Researcher: An exposed phenylalanine stands out on the helical binding site of our target, the Holliday junction branch migration subunit RuvA. The binder is a two-helix miniprotein of 63 residues.

Target sequence: MIASLNGKIALLGADWAVIDVAGVGYKVFLTSAALSQIQNAKEVRLFTHLQVREDALTLFGFTTFEDLSIFETMLGVTGIGAKLALSLLSAFKAEELAAIIATGNEAMLCTVSGIGKKTASRIILELKDKVSRAWAAVPQSLAGTQDAEVLSALAALGYTQAEAARAVVGLPRDTTLSVEEKIRLALAGLGTA

Starting binder: SEEKSREIRSIIAMLQFVNFWTSEIRRIAREEGGASEEEVEEVEEYLRRIRERLVERLFRALQ

Computed backbone of the complex, before any changes:
Amino acid sequence: MIASLNGKIALLGADWAVIDVAGVGYKVFLTSAALSQIQNAKEVRLFTHLQVREDALTLFGFTTFEDLSIFETMLGVTGIGAKLALSLLSAFKAEELAAIIATGNEAMLCTVSGIGKKTASRIILELKDKVSRAWAAVPQSLAGTQDAEVLSALAALGYTQAEAARAVVGLPRDTTLSVEEKIRLALAGLGTA
Amino acid sequence: SEEKSREIRSIIAMLQFVNFWTSEIRRIAREEGGASEEEVEEVEEYLRRIRERLVERLFRALQ
């Protein structure tokens, strides 16, 4: 595949550039921020993602590996295609996007052209599901969901499954405790401040 | 309080996302192949620092 391009800027469009590499012009779609960064440069190095479809080959370009990595991470989420992912990274820095999605801020996602309420809700739901599965080393057999939520929080903090399981087993079975209080108690049992 | 509880859940959600993104870095680096080891390590360090700030906020909120 094409992993990177290093060449001269031959043309600039509204959301793309043509990068001339030894006489071959590569059309590469870019974020608005990346276009602003490169518009006065003679040469550029881009990290690239090649999208292969039955009827098209499309290049997406990024000035940093950080931006490529969050783009690729977004593509792994059902309902987020390359065009949508590029639009999100044009509107938000990677850290901002992470916060918007993690906190379920549909209103902020809706500020992006082409994203309505249904699409924003689906993005948040699908990403939360993907993130939970990435952390779902915790057995789904745990009834009561609060214990599963406590285990997920401990996993997010970097505790092993064994450590998290022991901490949850030691929790009082008091159903009036909030998830927050159970997390506090679990951490106290693990000997952390 | 409800406000503190919402803050804690928000921080945990952000930690979950940062850890997910971190777990993808080495796969993306292998599959795309365009970044040097140093460039990959720079992103890993960036994510580690974000994670550290989130962990500090969480412990502060849990006090």

Modeller: That is the target's Phe65. Every structure and binding outcome we discuss is computed, not measured. Each design mutates the baseline, the best binder so far.

Researcher: What does Trp21 to Leu do in the binder's first helix?

Modeller: Predicted affinity is much lower, with no reliable pose. Trp21 packs against target Glu66, Ile70 and Ala94 and hydrogen-bonds to Ser69. Leucine probably cannot replace either the broad ring or its hydrogen bond.

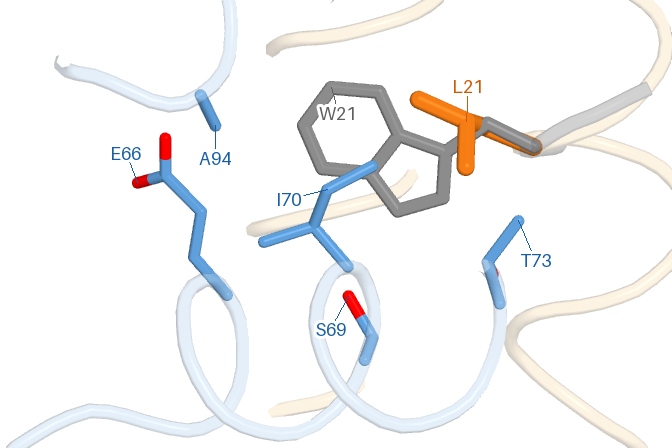
Trp21 to Leu overlaid near target Glu66, Ser69 and Ile70, with the old side chain gray, the new orange and the target blue. The close-ups each come from a single predicted structure, whose polar contacts are dashed; the text goes by what most predictions agree on, which may be fewer bonds.

Researcher: And Ser5 to Arg with Gln16 to Asn?

Modeller: The modelled interaction gets far weaker, and placement becomes uncertain. Ser5 hydrogen-bonds to target Glu180, while Gln16 rests on Val131 and Trp135. Arginine may be too bulky, or asparagine too short.

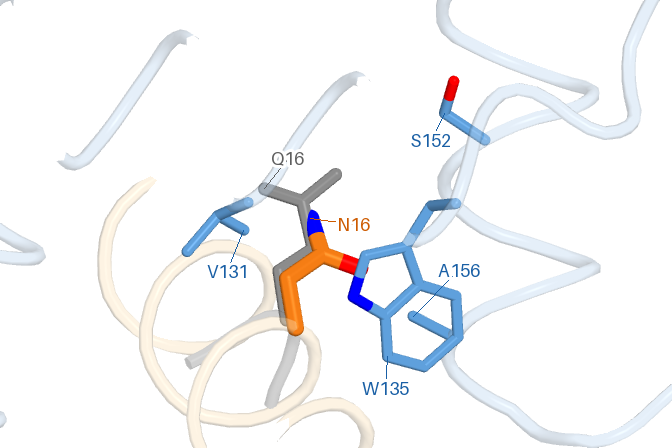
Gln16 to Asn overlaid near target Val131 and Trp135.

Researcher: What about Glu32 to Tyr?

Modeller: Predicted affinity is lower. Tyrosine removes a negative charge near target Glu72 and packs against that residue and Met1. However, glutamate's hydrogen bond to His49 and contact with Leu68 disappear, which may outweigh the relief.

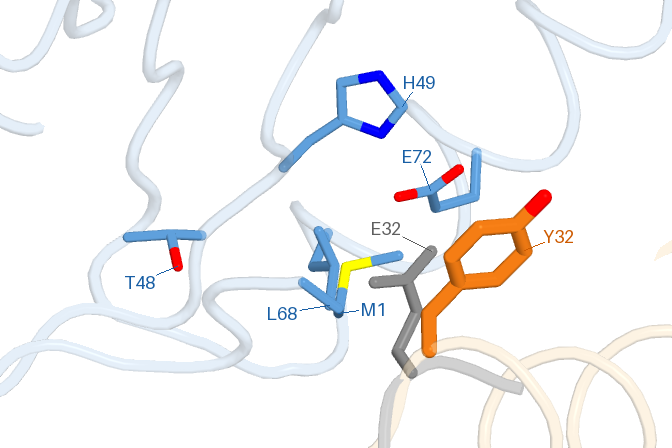
Glu32 to Tyr near target Met1, His49 and Glu72.

Researcher: How about Ser1 to Pro with Phe17 to Tyr?

Modeller: The modelled interaction is much weaker, without a dependable pose. Ser1 has no stable partner, but Phe17 lies against target Ile70 and Ala98. A hydroxyl may suit that nonpolar patch poorly, though proline could contribute.

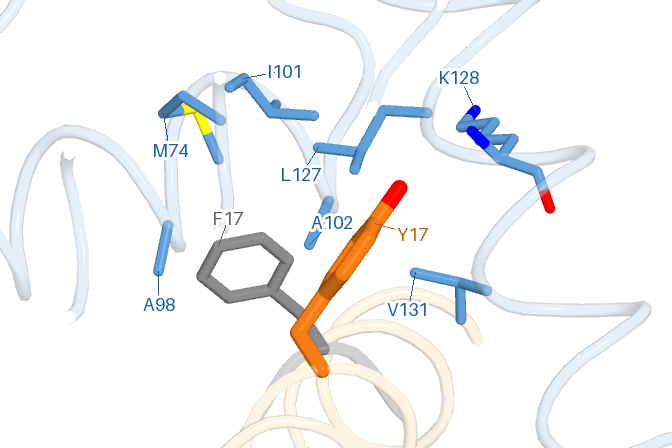
Phe17 to Tyr overlaid near target Ala98, Ile101 and Val131.

Researcher: Suppose we combine Ala13 to Gly with Val43 to Ala in the second helix?

Modeller: Predicted affinity is far lower, and the binder's position is unresolved. Ala13 touches target Ala102, and Val43 touches Phe65 and Glu66. Both mutations remove nonpolar surface, and glycine can also loosen a helix.

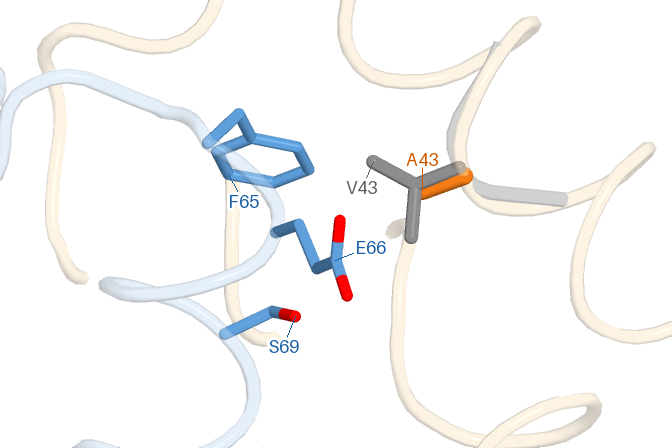
Val43 to Ala overlaid near target Phe65 and Glu66.

Researcher: And Ile12 to Thr with Val43 to Ala?

Modeller: The modelled interaction gets stronger, making this the baseline. Thr12 keeps isoleucine's contact with target Ala153 and adds Ser152, a suitably polar neighbour. Ala43 still reaches Phe65 and Glu66, although binder Glu32 loses its hydrogen bond. Neither mutation earns sole credit, but tolerance of Ala43 points to glycine as the previous design's problem.

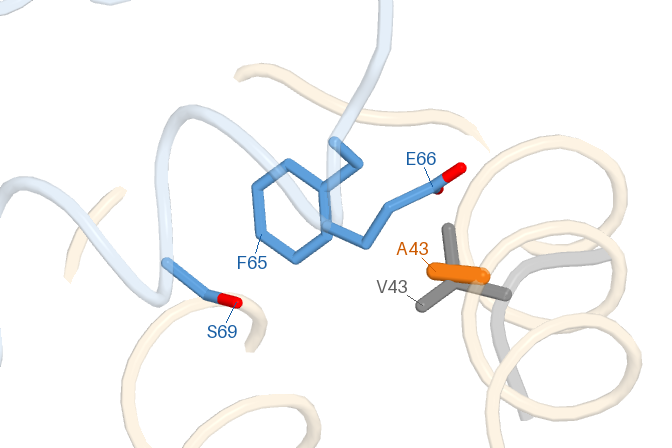
Val43 to Ala beside target Phe65 and Glu66.

Researcher: What happens with Arg53 to Lys in the second helix?

Modeller: Predicted affinity is much lower, and no convincing pose emerges. Arg53 forms a salt bridge with target Glu95. Lysine keeps the charge, so arginine's reach and forked, hydrogen-bonding tip probably matter.

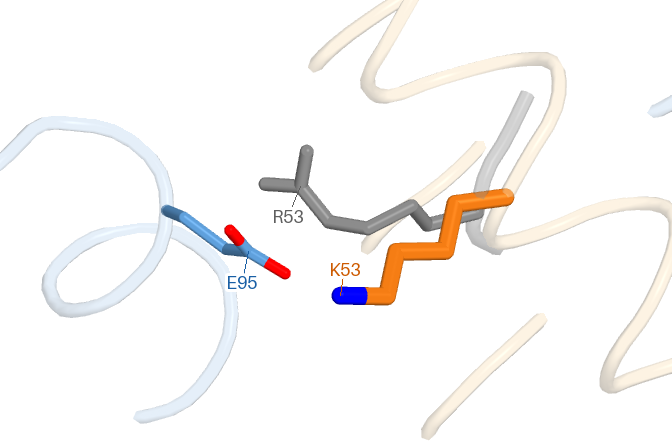
Arg53 to Lys overlaid near target Glu95.

Researcher: And Leu58 to Arg with Phe59 to Tyr?

Modeller: This pair greatly weakens the modelled interaction, leaving the pose undetermined. Leu58 packs against target Leu157, and Phe59 against Leu187. Adding charge and a hydroxyl plausibly spoils this greasy patch, though their effects cannot be separated.

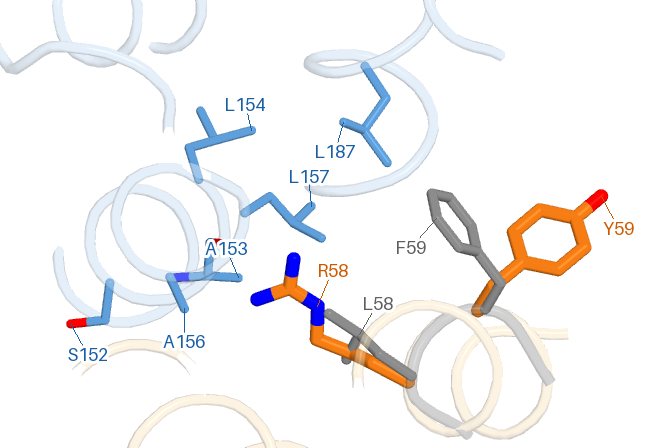
Leu58 to Arg and Phe59 to Tyr overlaid near target Leu157 and Leu187.

Researcher: What does Arg9 to Lys do in the first helix?

Modeller: Predicted affinity is essentially unchanged, so the baseline stays. Arginine's salt bridge to target Glu149 gives way to a glancing contact. This bridge appears more dispensable than the one to Glu95.

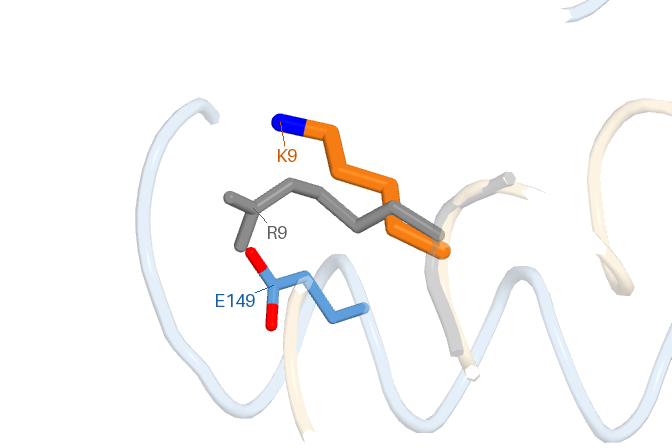
Arg9 to Lys beside target Glu149.

Researcher: How about Glu24 to Asn with Ile28 to Asn?

Modeller: The modelled interaction holds about level, and neither is kept. Position 24 only grazes the target either way. Ile28 packs against target Phe65, Ser69 and Glu72, whereas Asn28 hydrogen-bonds to Ser69, perhaps compensating for lost packing.

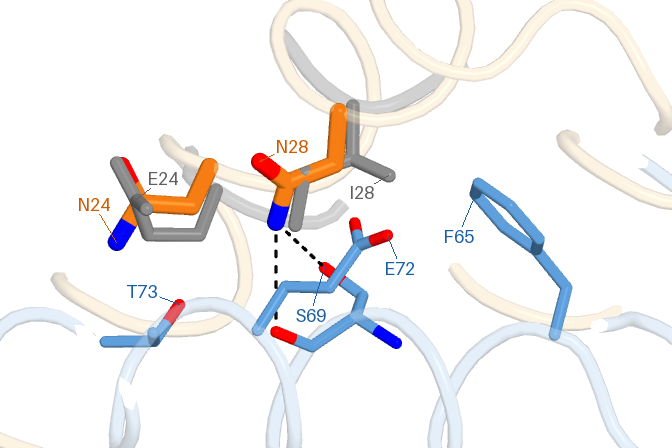
Glu24 to Asn and Ile28 to Asn near target Ser69 and Thr73.

Researcher: And Asn19 to Lys with Arg51 to Gln?

Modeller: Predicted affinity is far lower, with no trustworthy placement. Both original residues hydrogen-bond to the backbone of target Ala156, and Arg51 also to that of Leu157. Backbone partners demand precise geometry, which either replacement may miss.

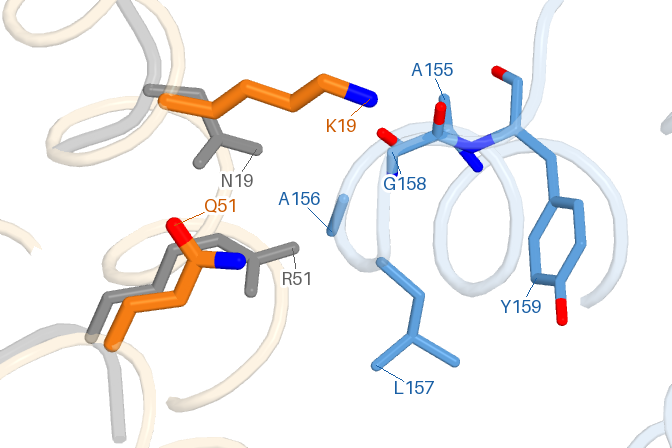
Asn19 to Lys and Arg51 to Gln overlaid near target Ala156 and Leu157.

Researcher: What about Ser5 to Gln alone?

Modeller: The modelled interaction gets much weaker, and the pose is unreliable. In this baseline Ser5 only brushes target Val179 and Glu180, so contacts explain little. Together with the arginine design, this suggests a preference for a small residue.

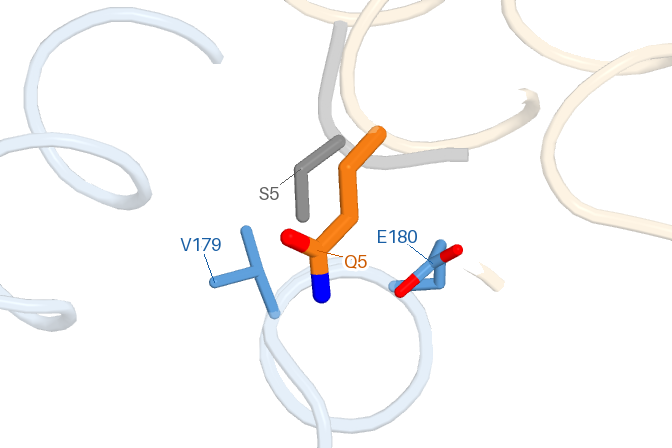
Ser5 to Gln near target Val179 and Glu180.

Researcher: And Glu39 to Asp in the second helix?

Modeller: Predicted affinity is higher, and Asp39 joins the baseline. It keeps the salt bridge to target Arg45 and the packing against Phe47. No new contact explains the gain, but a shorter acid may give up less flexibility on binding.

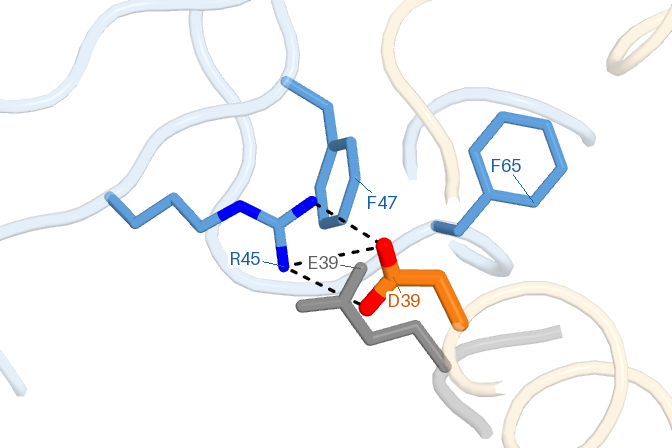
Glu39 to Asp beside target Arg45 and Phe47.

Researcher: What of Phe17 to Tyr with Glu42 to Gln?

Modeller: The modelled interaction is far weaker. Phe17 sits among target Ile101, Leu127, Lys128 and Val131 in this baseline, while Glu42 merely skims Glu66. Neither replacement holds a stable contact. Tyrosine is the likelier cause, given the earlier design containing it, but is not isolated.

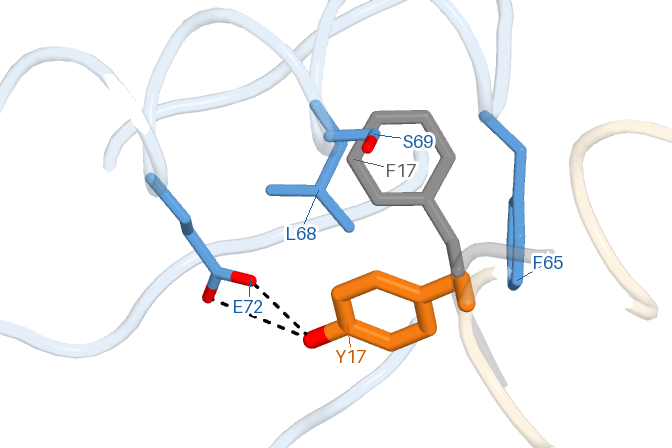
Phe17 to Tyr near target Phe65, Leu68 and Ser69, with the old binder overlaid on the new pose.

Researcher: And Gln16 to Leu with Glu32 to His?

Modeller: The modelled interaction gets stronger, and both enter the baseline. Leu16 trades target Trp135 for nonpolar packing on Ala155 and Ala156. His32 removes the like charge near Glu72, touches Leu68 and hydrogen-bonds to the backbone of Ala3 and Thr48. Tyrosine made no such bonds, which may explain the difference, though Leu16 could also drive the gain.

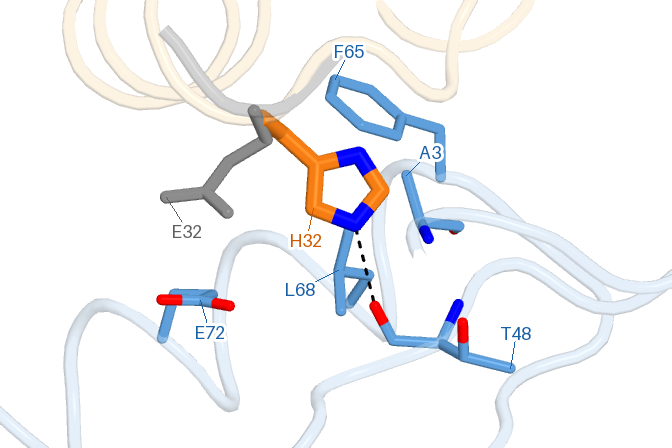
Glu32 to His among target Ala3, Thr48 and Leu68.

Researcher: How does Ile25 to Val with Tyr46 to Arg fare?

Modeller: Predicted affinity is lower. Arg46 turns tyrosine's packing against target Glu66 into a salt bridge, but Val25 keeps only Phe65, losing Glu66 and Ser69. Binder Trp21 also loses Glu66. The new bridge apparently cannot repay the lost packing.

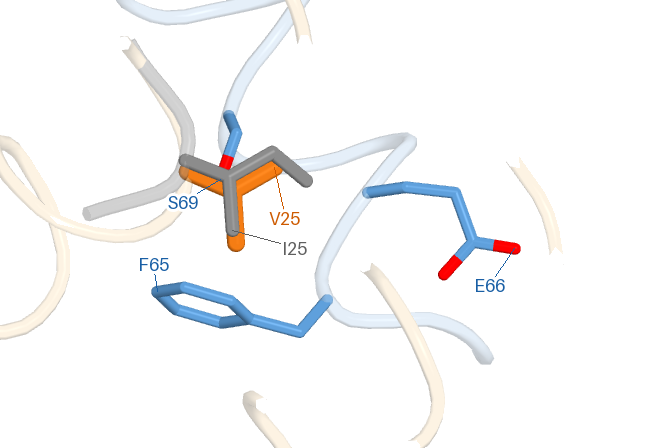
Ile25 to Val near target Phe65, Glu66 and Ser69.

Researcher: And Leu15 to His with Gln63 to Arg at the binder's tail?

Modeller: Predicted affinity is about the same, so neither is adopted. His15 keeps the contact with target Ala156 and hydrogen-bonds to Ser152, but binder Leu16 and Arg51 lose their contacts with Ala156, possibly cancelling the benefit. Position 63 goes from grazing target Arg184 to having no lasting partner.

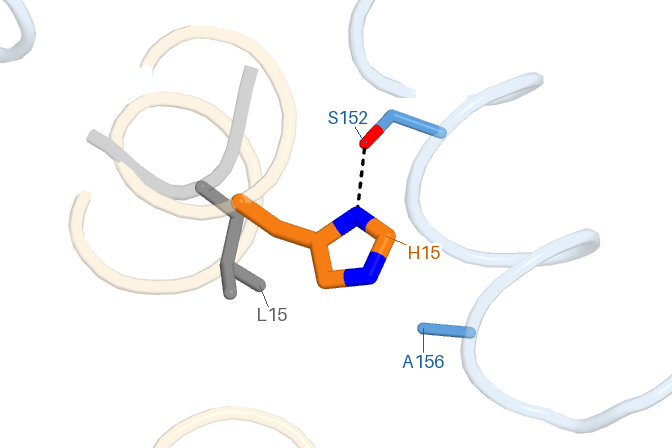
Leu15 to His beside target Ser152 and Ala156.

Researcher: Which design is best overall?

Modeller: The one carrying Thr12, Leu16, His32, Asp39 and Ala43. Its predicted affinity is much higher than the starting binder's, and its modelled interface is confident.

Final binder: SEEKSREIRSITAMLLFVNFWTSEIRRIAREHGGASEEDVEEAEEYLRRIRERLVERLFRALQ

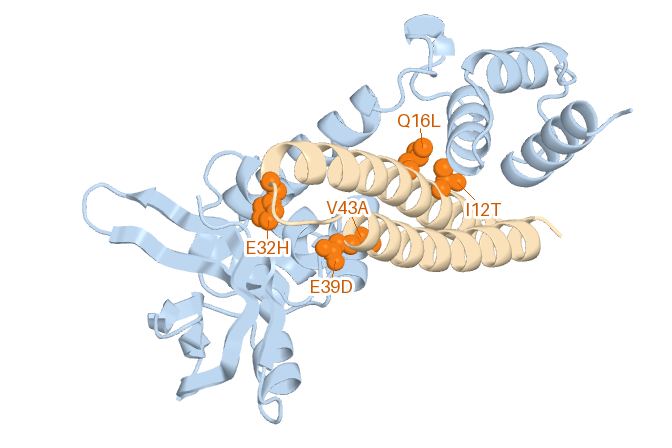
The final complex, with the target pale blue, the binder pale orange and mutated side chains as orange spheres.

Researcher: What does this target want from a binder?

Modeller: The predictions favor an aromatic centre, with binder Trp21 and Phe17 over target Ile70 and Ala98. Binder Ile25 and Ala43 flank target Phe65, while Leu16, Leu58 and Phe59 supply nonpolar cover around target Ala156, Leu157 and Leu187.

Polar positions need the right shape: binder Arg53 for target Glu95, Asp39 for target Arg45, and probably Arg51 and His32 for the target's backbone. Positions 9, 15, 24 and 28 look more forgiving.

The predictions argue against leucine at 21, lysine at 53, tyrosine at 32 and long side chains at 5. Less certainly, because they come paired with other mutations, they disfavor glycine at 13 and added polarity at 17, 58 or 59.